# Substitutions in a minibinder against an Imm50 family immunity protein

The target was an Imm50 family immunity protein from Actinokineospora, or possibly one domain of it.

Target sequence: MTADLTEAISGLDLINLHWDDRGAELSVSFEGPLKRPFSPDEPDHDHVRLRLSFTGVSEFRVRGWSHIPIDSATVTQTADGVEATFTGPATSAEVTARSVELLAVSTFRLAAP

Starting binder sequence: MRRIYIRNPKDEKIRVPDFPGKEAVFRFKKDRVIVTFRDGDEEEELIFEPKPKSILAELDEEKGELVIDYKFSDEEN

All structures and binding outcomes here were predicted from computed models, and none was measured.

1. Changing binder Phe19 to Tyr and Phe28 to Tyr was predicted to destabilize the complex severely. Loop residue Phe19 had rested on target Val62, Gly64 and Trp65; tyrosine hydrogen-bonded to the Val62 backbone but packed only on Trp65. Strand residue 28 kept target Trp19, but traded Val57 and a backbone hydrogen bond with Ser58 for contact with Asp21. The added hydroxyls may have fitted these nonpolar sites poorly. The starting design remained the template.

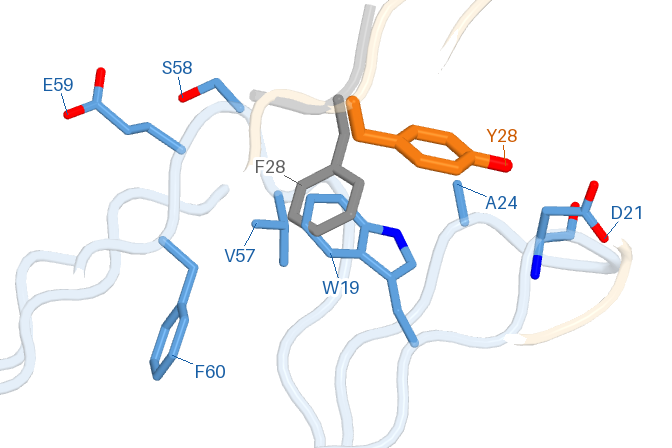
Binder Phe28 to Tyr near target Trp19, Asp21 and Ser58, with the old side chain gray, the new one orange and target residues blue. Here and below, any dashes link polar atoms that lie close in one sampled model; some don't hold up in repeat predictions, and the text doesn't count them.

2. With binder Ile55 to Gln, Leu56 to Ser and Ala57 to Tyr, predicted binding was weaker. This strand kept its backbone hydrogen bonds to target Trp19 and Leu17. Gln55 and Ser56 added hydrogen bonds to target His18, and Tyr57 reached Trp65, but the leucine's packing on Asn16 and His18 disappeared. The new polar contacts may not have repaid the loss of nonpolar surface. The mutant was dropped.

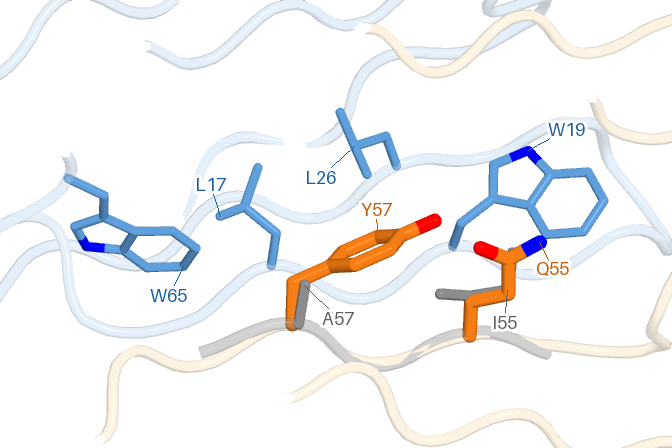
Binder Ala57 to Tyr and Ile55 to Gln beside target Leu17, Trp19 and Trp65.

3. Binder Phe28 to Trp and Lys53 to Gln left predicted stability about the same, and the template stood. The larger ring added target Glu59 and Phe60 to its contacts, while binder Val33 lost touch with target Trp19, perhaps offsetting the gain. Residue 53 held target Asp21 through a backbone hydrogen bond, which glutamine made just as lysine had.

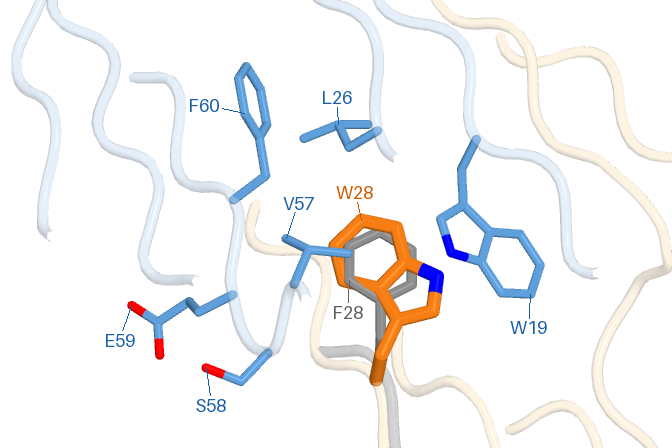
Binder Phe28 to Trp among target Trp19, Val57, Ser58, Glu59 and Phe60.

4. The mutant with binder Arg27 to His and Leu59 to Tyr showed no real shift in predicted binding and was not kept. Histidine packed on target Glu59, giving up arginine's salt bridge to it but also removing a positive charge close to target Arg61. Those effects may have cancelled. Tyr59 lay against target Trp65 and Ser66, as leucine had.

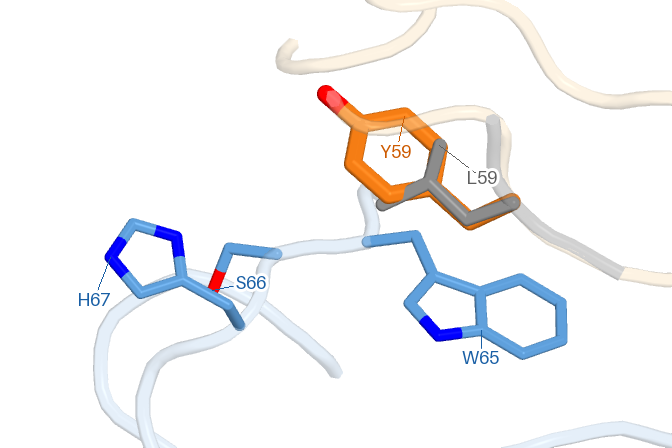
Binder Leu59 to Tyr beside target Trp65, Ser66 and His67.

5. Pairing binder Phe26 to Leu with Leu59 to Tyr was predicted to be neutral, so neither was retained. Leu26 preserved the backbone hydrogen bond with target Phe60 but no longer packed on it, while Tyr59 again covered target Trp65 and Ser66. The backbone pairing at 26 seemed to matter more than the ring.

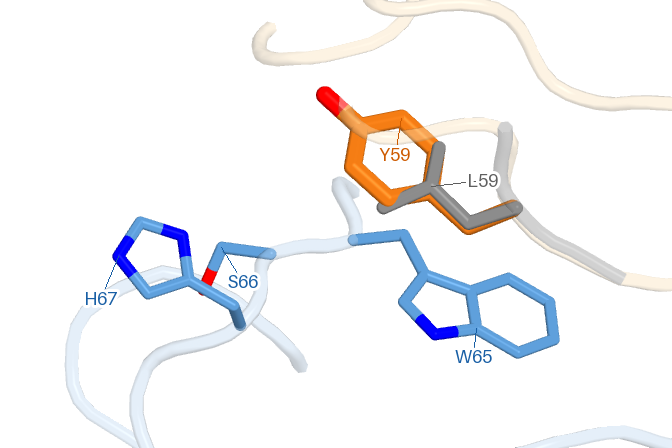
Binder Leu59 to Tyr with target Trp65, Ser66 and His67.

6. Binder Phe28 to Leu together with Leu59 to Phe was predicted to stabilize the complex. Leu28 kept target Trp19, Val57 and the Ser58 backbone bond and also reached Phe60, suggesting that a branched side chain nestled well there. Phe59 offered a flat ring to the same target residues as before, Trp65 and Ser66. Binder Arg27 also no longer sat close to the like-charged target Arg61. Neither substitution was tested alone, and both went into the new template.

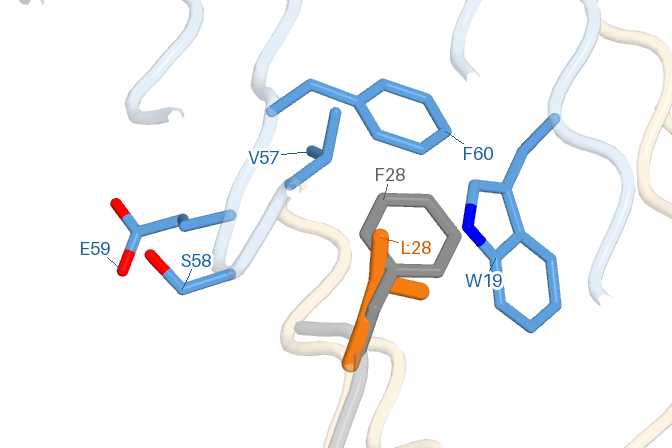
Binder Phe28 to Leu among target Trp19, Val57, Ser58 and Phe60.

7. Predicted binding became much weaker with binder Lys51 to Tyr, Phe59 to Met and Glu61 to Ala. Tyr51 exchanged a salt bridge with target Asp21 for contacts with Arg22. Met59 kept target Trp65 but lost Ser66, and Ala61 was too short to do more than graze target His67. Binder Leu28 also lost its packing on target Ser58 and Phe60. These losses probably added up, and all three substitutions were discarded.

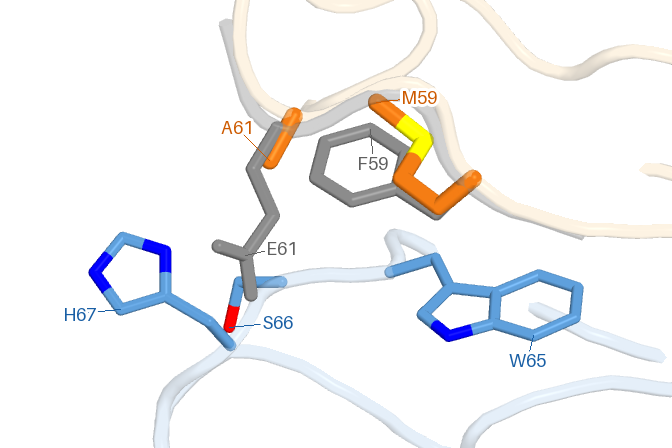
Binder Phe59 to Met and Glu61 to Ala near target Trp65, Ser66 and His67.

8. Binder Ala57 to Val, Glu58 to Ser and Phe59 to Tyr made little difference to predicted stability. Valine added packing on target Leu17 and Phe60 to the existing backbone bond, and residue 58 stayed on the fringe of the interface. Tyr59 hydrogen-bonded to the backbone of target Trp65 but lost Ser66. The added contacts brought no net gain, and the template was unchanged.

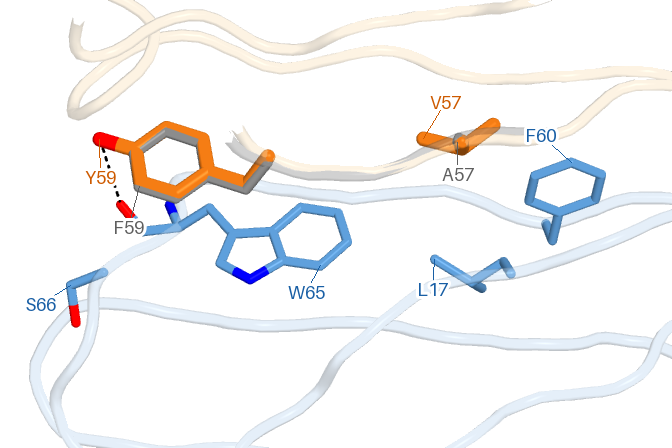
Binder Ala57 to Val and Phe59 to Tyr with target Leu17, Phe60, Trp65 and Ser66.

9. Substituting binder Gly21 to Gln and Ile55 to Trp was predicted to be strongly destabilizing, and the mutant was rejected. It could not be placed reliably on the target, so its contacts were unknown. Gly21 had been a loop residue just brushing target Gly64, and Ile55 had packed on and backbone-paired with target Trp19. Either a less flexible loop or crowding against Trp19 could have been responsible.

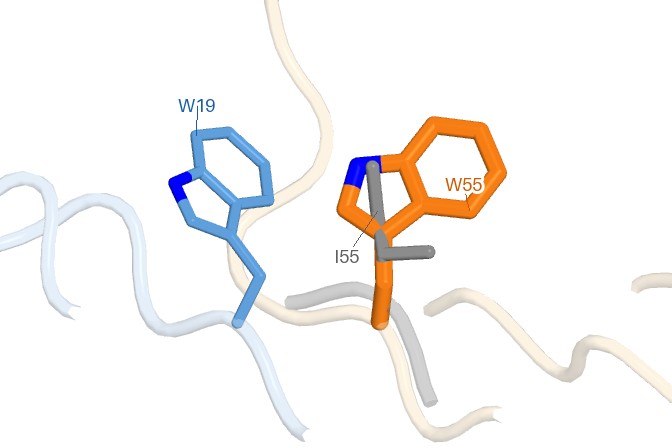
Binder Ile55 to Trp beside target Trp19.

10. With binder Leu28 to Pro and Phe59 to Tyr, predicted binding held roughly steady. Proline, which has no backbone NH, lost the hydrogen bond with target Ser58 and the packing on Val57 and Phe60, though it still touched Trp19 and Ser58. Tyr59 kept target Trp65 and Ser66 and added a hydrogen bond to the Trp65 backbone, which may have compensated. The template stayed.

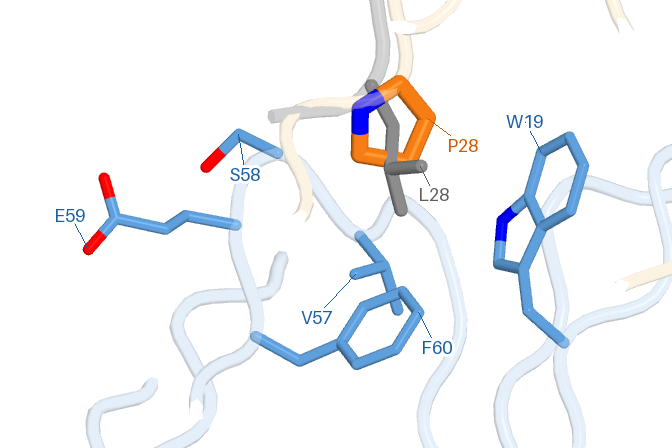
Binder Leu28 to Pro near target Trp19, Val57, Ser58 and Phe60.

11. Binder Leu56 to Lys and Glu58 to Asp had no appreciable effect on predicted stability and were not carried forward. Lysine packed on target Asn16 and His18 as leucine had, plausibly through its long hydrocarbon stem, which the serine of mutant 2 lacked. Asp58 came to rest on target Asn16, where glutamate had made only glancing contact.

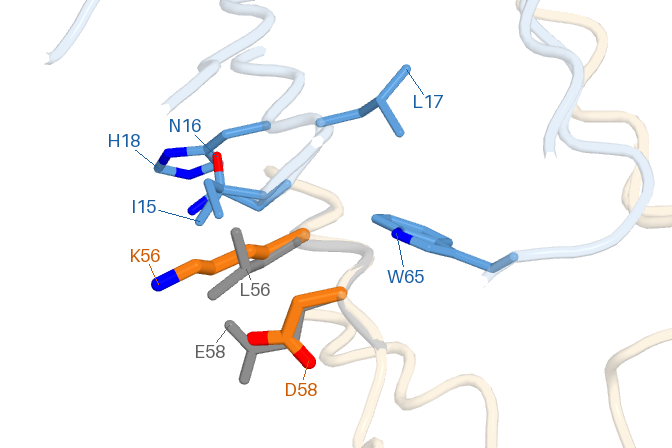
Binder Leu56 to Lys and Glu58 to Asp beside target Asn16 and His18.

12. For binder Met1 to Pro with Ala57 to Val, predicted binding was stronger, and this mutant became the template. Val57 retained the backbone bond with target Leu17 and packed on Leu17 and Phe60, as suits a compact, strand-favoring side chain. Binder Glu61 gained a hydrogen bond to target His67, while residue 1 made no lasting target contact in either form. Valine was the likelier contributor, but it was not isolated and had given no net gain in mutant 8.

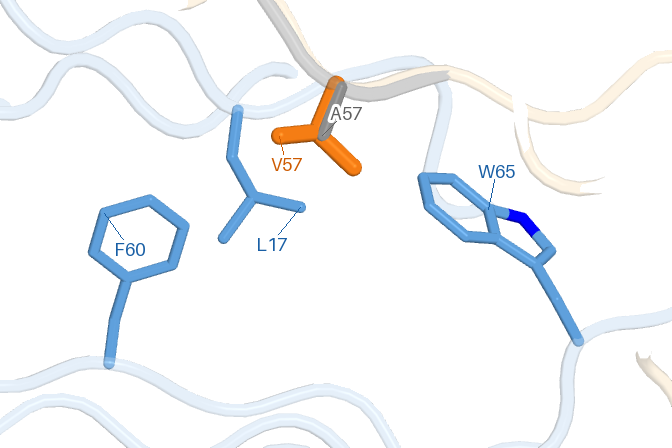
Binder Ala57 to Val among target Leu17, Phe60 and Trp65.

13. Binder Lys22 to His and Ile55 to Pro made predicted binding far weaker, with no dependable binding arrangement to inspect. Both original residues had formed backbone hydrogen bonds, Lys22 with target Gly64 and Ile55 with target Trp19. Proline probably disrupted the strand pairing at Trp19, although a role for the histidine could not be excluded. Neither was kept.

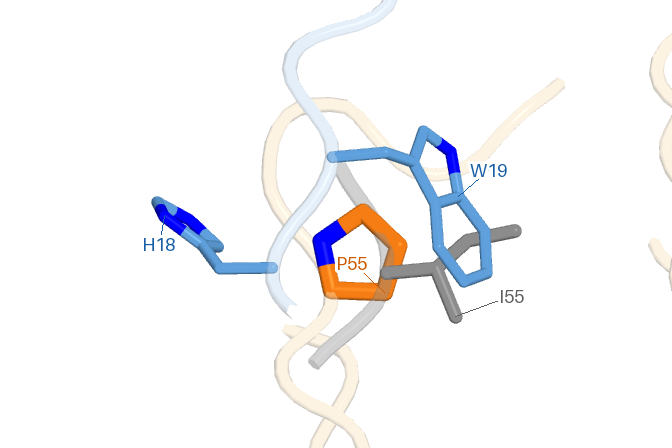
Binder Ile55 to Pro next to target His18 and Trp19.

14. The combination of binder Arg27 to Tyr and Phe59 to Leu was predicted to destabilize the complex and was set aside. Tyr27 packed on target Glu59 as arginine had, but offered it no opposite charge. Leu59 kept target Trp65 and lost Ser66, like the methionine in mutant 7. This was consistent with a preference for a ring at 59, without separating the two substitutions.

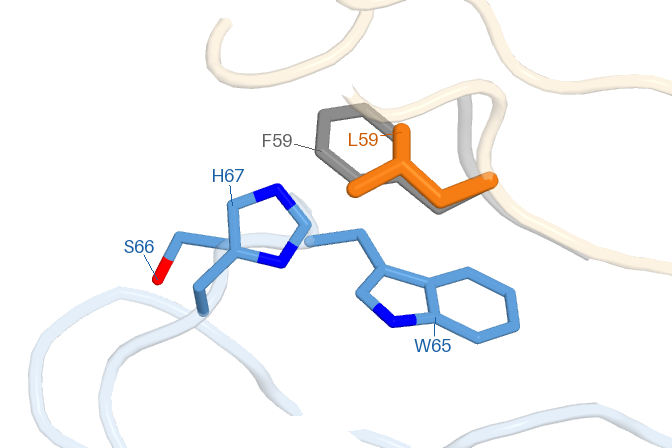
Binder Phe59 to Leu near target Trp65, Ser66 and His67.

15. A large drop in predicted stability followed binder Phe26 to Asp and Glu61 to Phe, so the template was retained. The mutant's position on the target was too uncertain to assign contacts. Aspartate put a charge where a ring had packed on target Phe60, presumably a harsher change than the leucine of mutant 5. Phenylalanine at 61 could not reproduce glutamate's side-chain hydrogen bond to target His67.

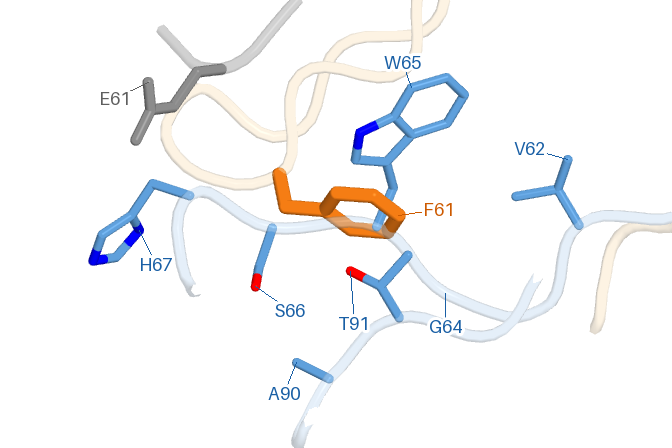
Binder Glu61 to Phe near target Trp65, Ser66 and His67, with the mutant laid onto the template's pose.

16. Three binder substitutions, Glu12 to Asp, Val25 to Thr and Phe72 to Tyr, together were predicted to stabilize the complex. Threonine, similar in shape to valine, kept the packing on target Glu59 and Arg61 and added a hydrogen bond to Arg61. Binder Glu23 also regained its packing on that arginine. Residues 12 and 72 had no persistent target contacts, so a hydroxyl suited to this charged patch was the simplest explanation, though not a proven one. All three entered the template.

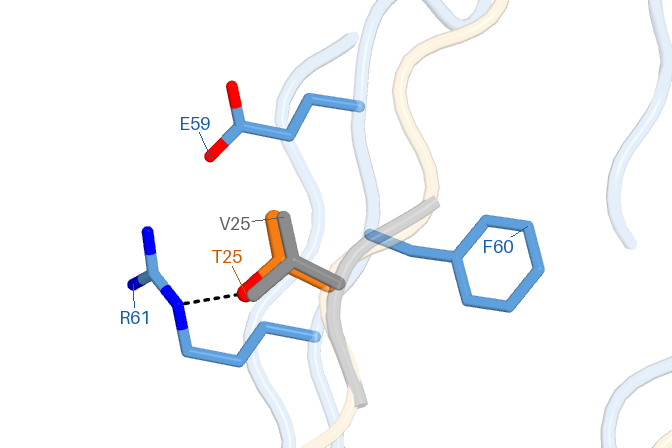
Binder Val25 to Thr beside target Glu59, Phe60 and Arg61.

17. Predicted binding was weaker after binder Phe19 to Leu and Lys51 to Glu, and the pair was dropped. Leu19 only skimmed target Gly64, where the ring had covered Val62, Gly64 and Trp65. Glu51 touched target Trp19 but replaced the salt bridge to Asp21 with two neighboring negative charges. Both lost packing and repulsion probably contributed.

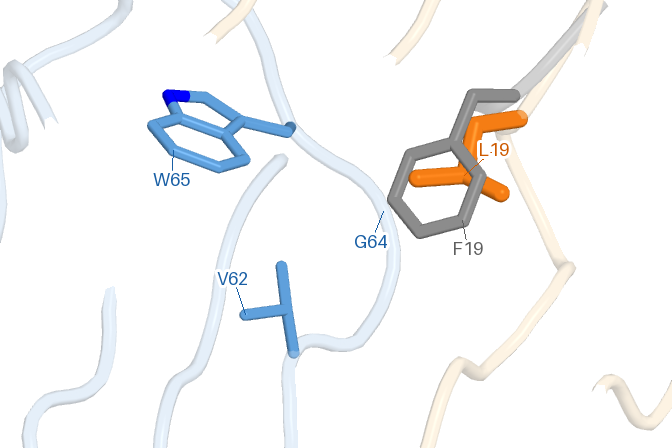
Binder Phe19 to Leu near target Val62, Gly64 and Trp65.

18. Binder Glu23 to Phe and Lys53 to Asp were likewise predicted to weaken binding and were not adopted. Glu23 had lain against target Arg61 and Arg63, forming a salt bridge with the latter; phenylalanine kept only the packing on Arg63. Asp53 preserved the backbone bond with target Asp21. The missing salt bridge was the most evident cost, although an added negative charge near Asp21 may also have counted.

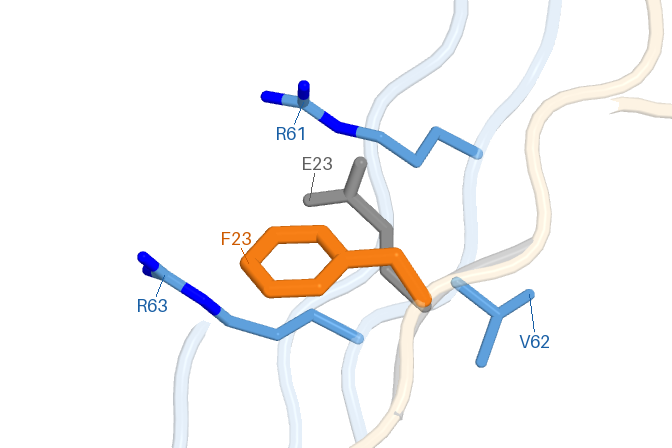
Binder Glu23 to Phe beside target Arg61 and Arg63.

19. The mutant carrying binder Leu28 to Pro and Leu66 to Trp was predicted to bind much more weakly and was rejected. Pro28 lost the backbone bond with target Ser58 and packed only on Trp19. Trp66 spread from target Trp65 onto Val62 and Gly64, the very contacts that binder Phe19 now lost, and binder Val57 stopped packing on target Leu17. Since proline had been tolerated in mutant 10, crowding by tryptophan was a plausible cause, though that earlier mutant also had Tyr59 and a different template.

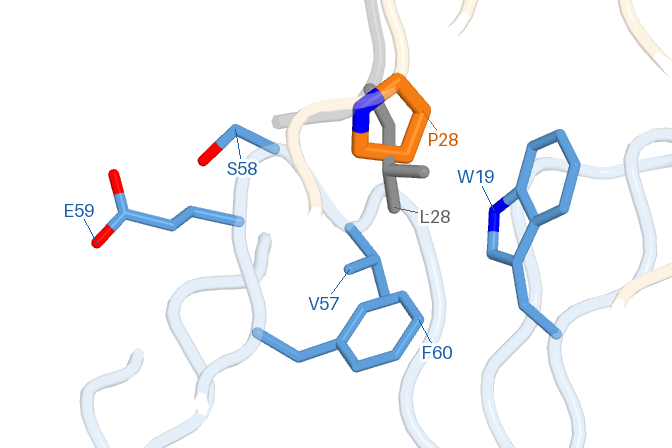
Binder Leu28 to Pro with target Trp19, Val57, Ser58 and Phe60.

Mutant 16 was the best design overall, with a confidently modeled interface and much stronger predicted binding than the start. It carried Met1 to Pro, Glu12 to Asp, Val25 to Thr, Phe28 to Leu, Ala57 to Val, Leu59 to Phe and Phe72 to Tyr.

Final binder sequence: PRRIYIRNPKDDKIRVPDFPGKEATFRLKKDRVIVTFRDGDEEEELIFEPKPKSILVEFDEEKGELVIDYKYSDEEN

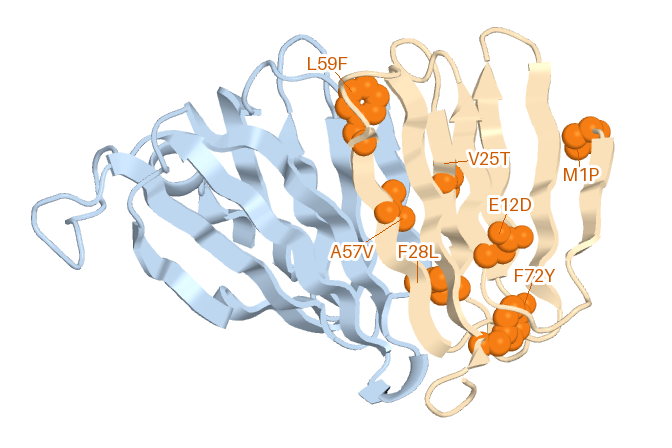
The whole final complex, with the target pale blue, the binder pale orange and side chains that differ from the start as orange spheres.

The predictions favored a binder that paired its backbone with two stretches of the target: binder residues 22, 24, 26 and 28 with target Gly64, Val62, Phe60 and Ser58, and binder residues 53, 55 and 57 with target Asp21, Trp19 and Leu17. Target Leu17, Trp19 and Phe60 were best met by moderately sized nonpolar side chains, namely binder Phe26, Leu28, Ile55 and Val57. Around target Trp65, the favored arrangement was phenylalanine at binder 19, a ring at 59 and leucine at 66.

On the polar surface, the predictions favored binder Glu23 and Thr25 facing target Arg63 and Arg61, binder Lys51 facing target Asp21, and binder Glu61 beside target His67. Binder 56 and 58 allowed some variation. The changes to avoid, all inferred from combined substitutions, were tryptophan at binder 55 or 66, proline at 55, a negative charge at 26 or 51, and giving up snug nonpolar packing for extra hydrogen bonds.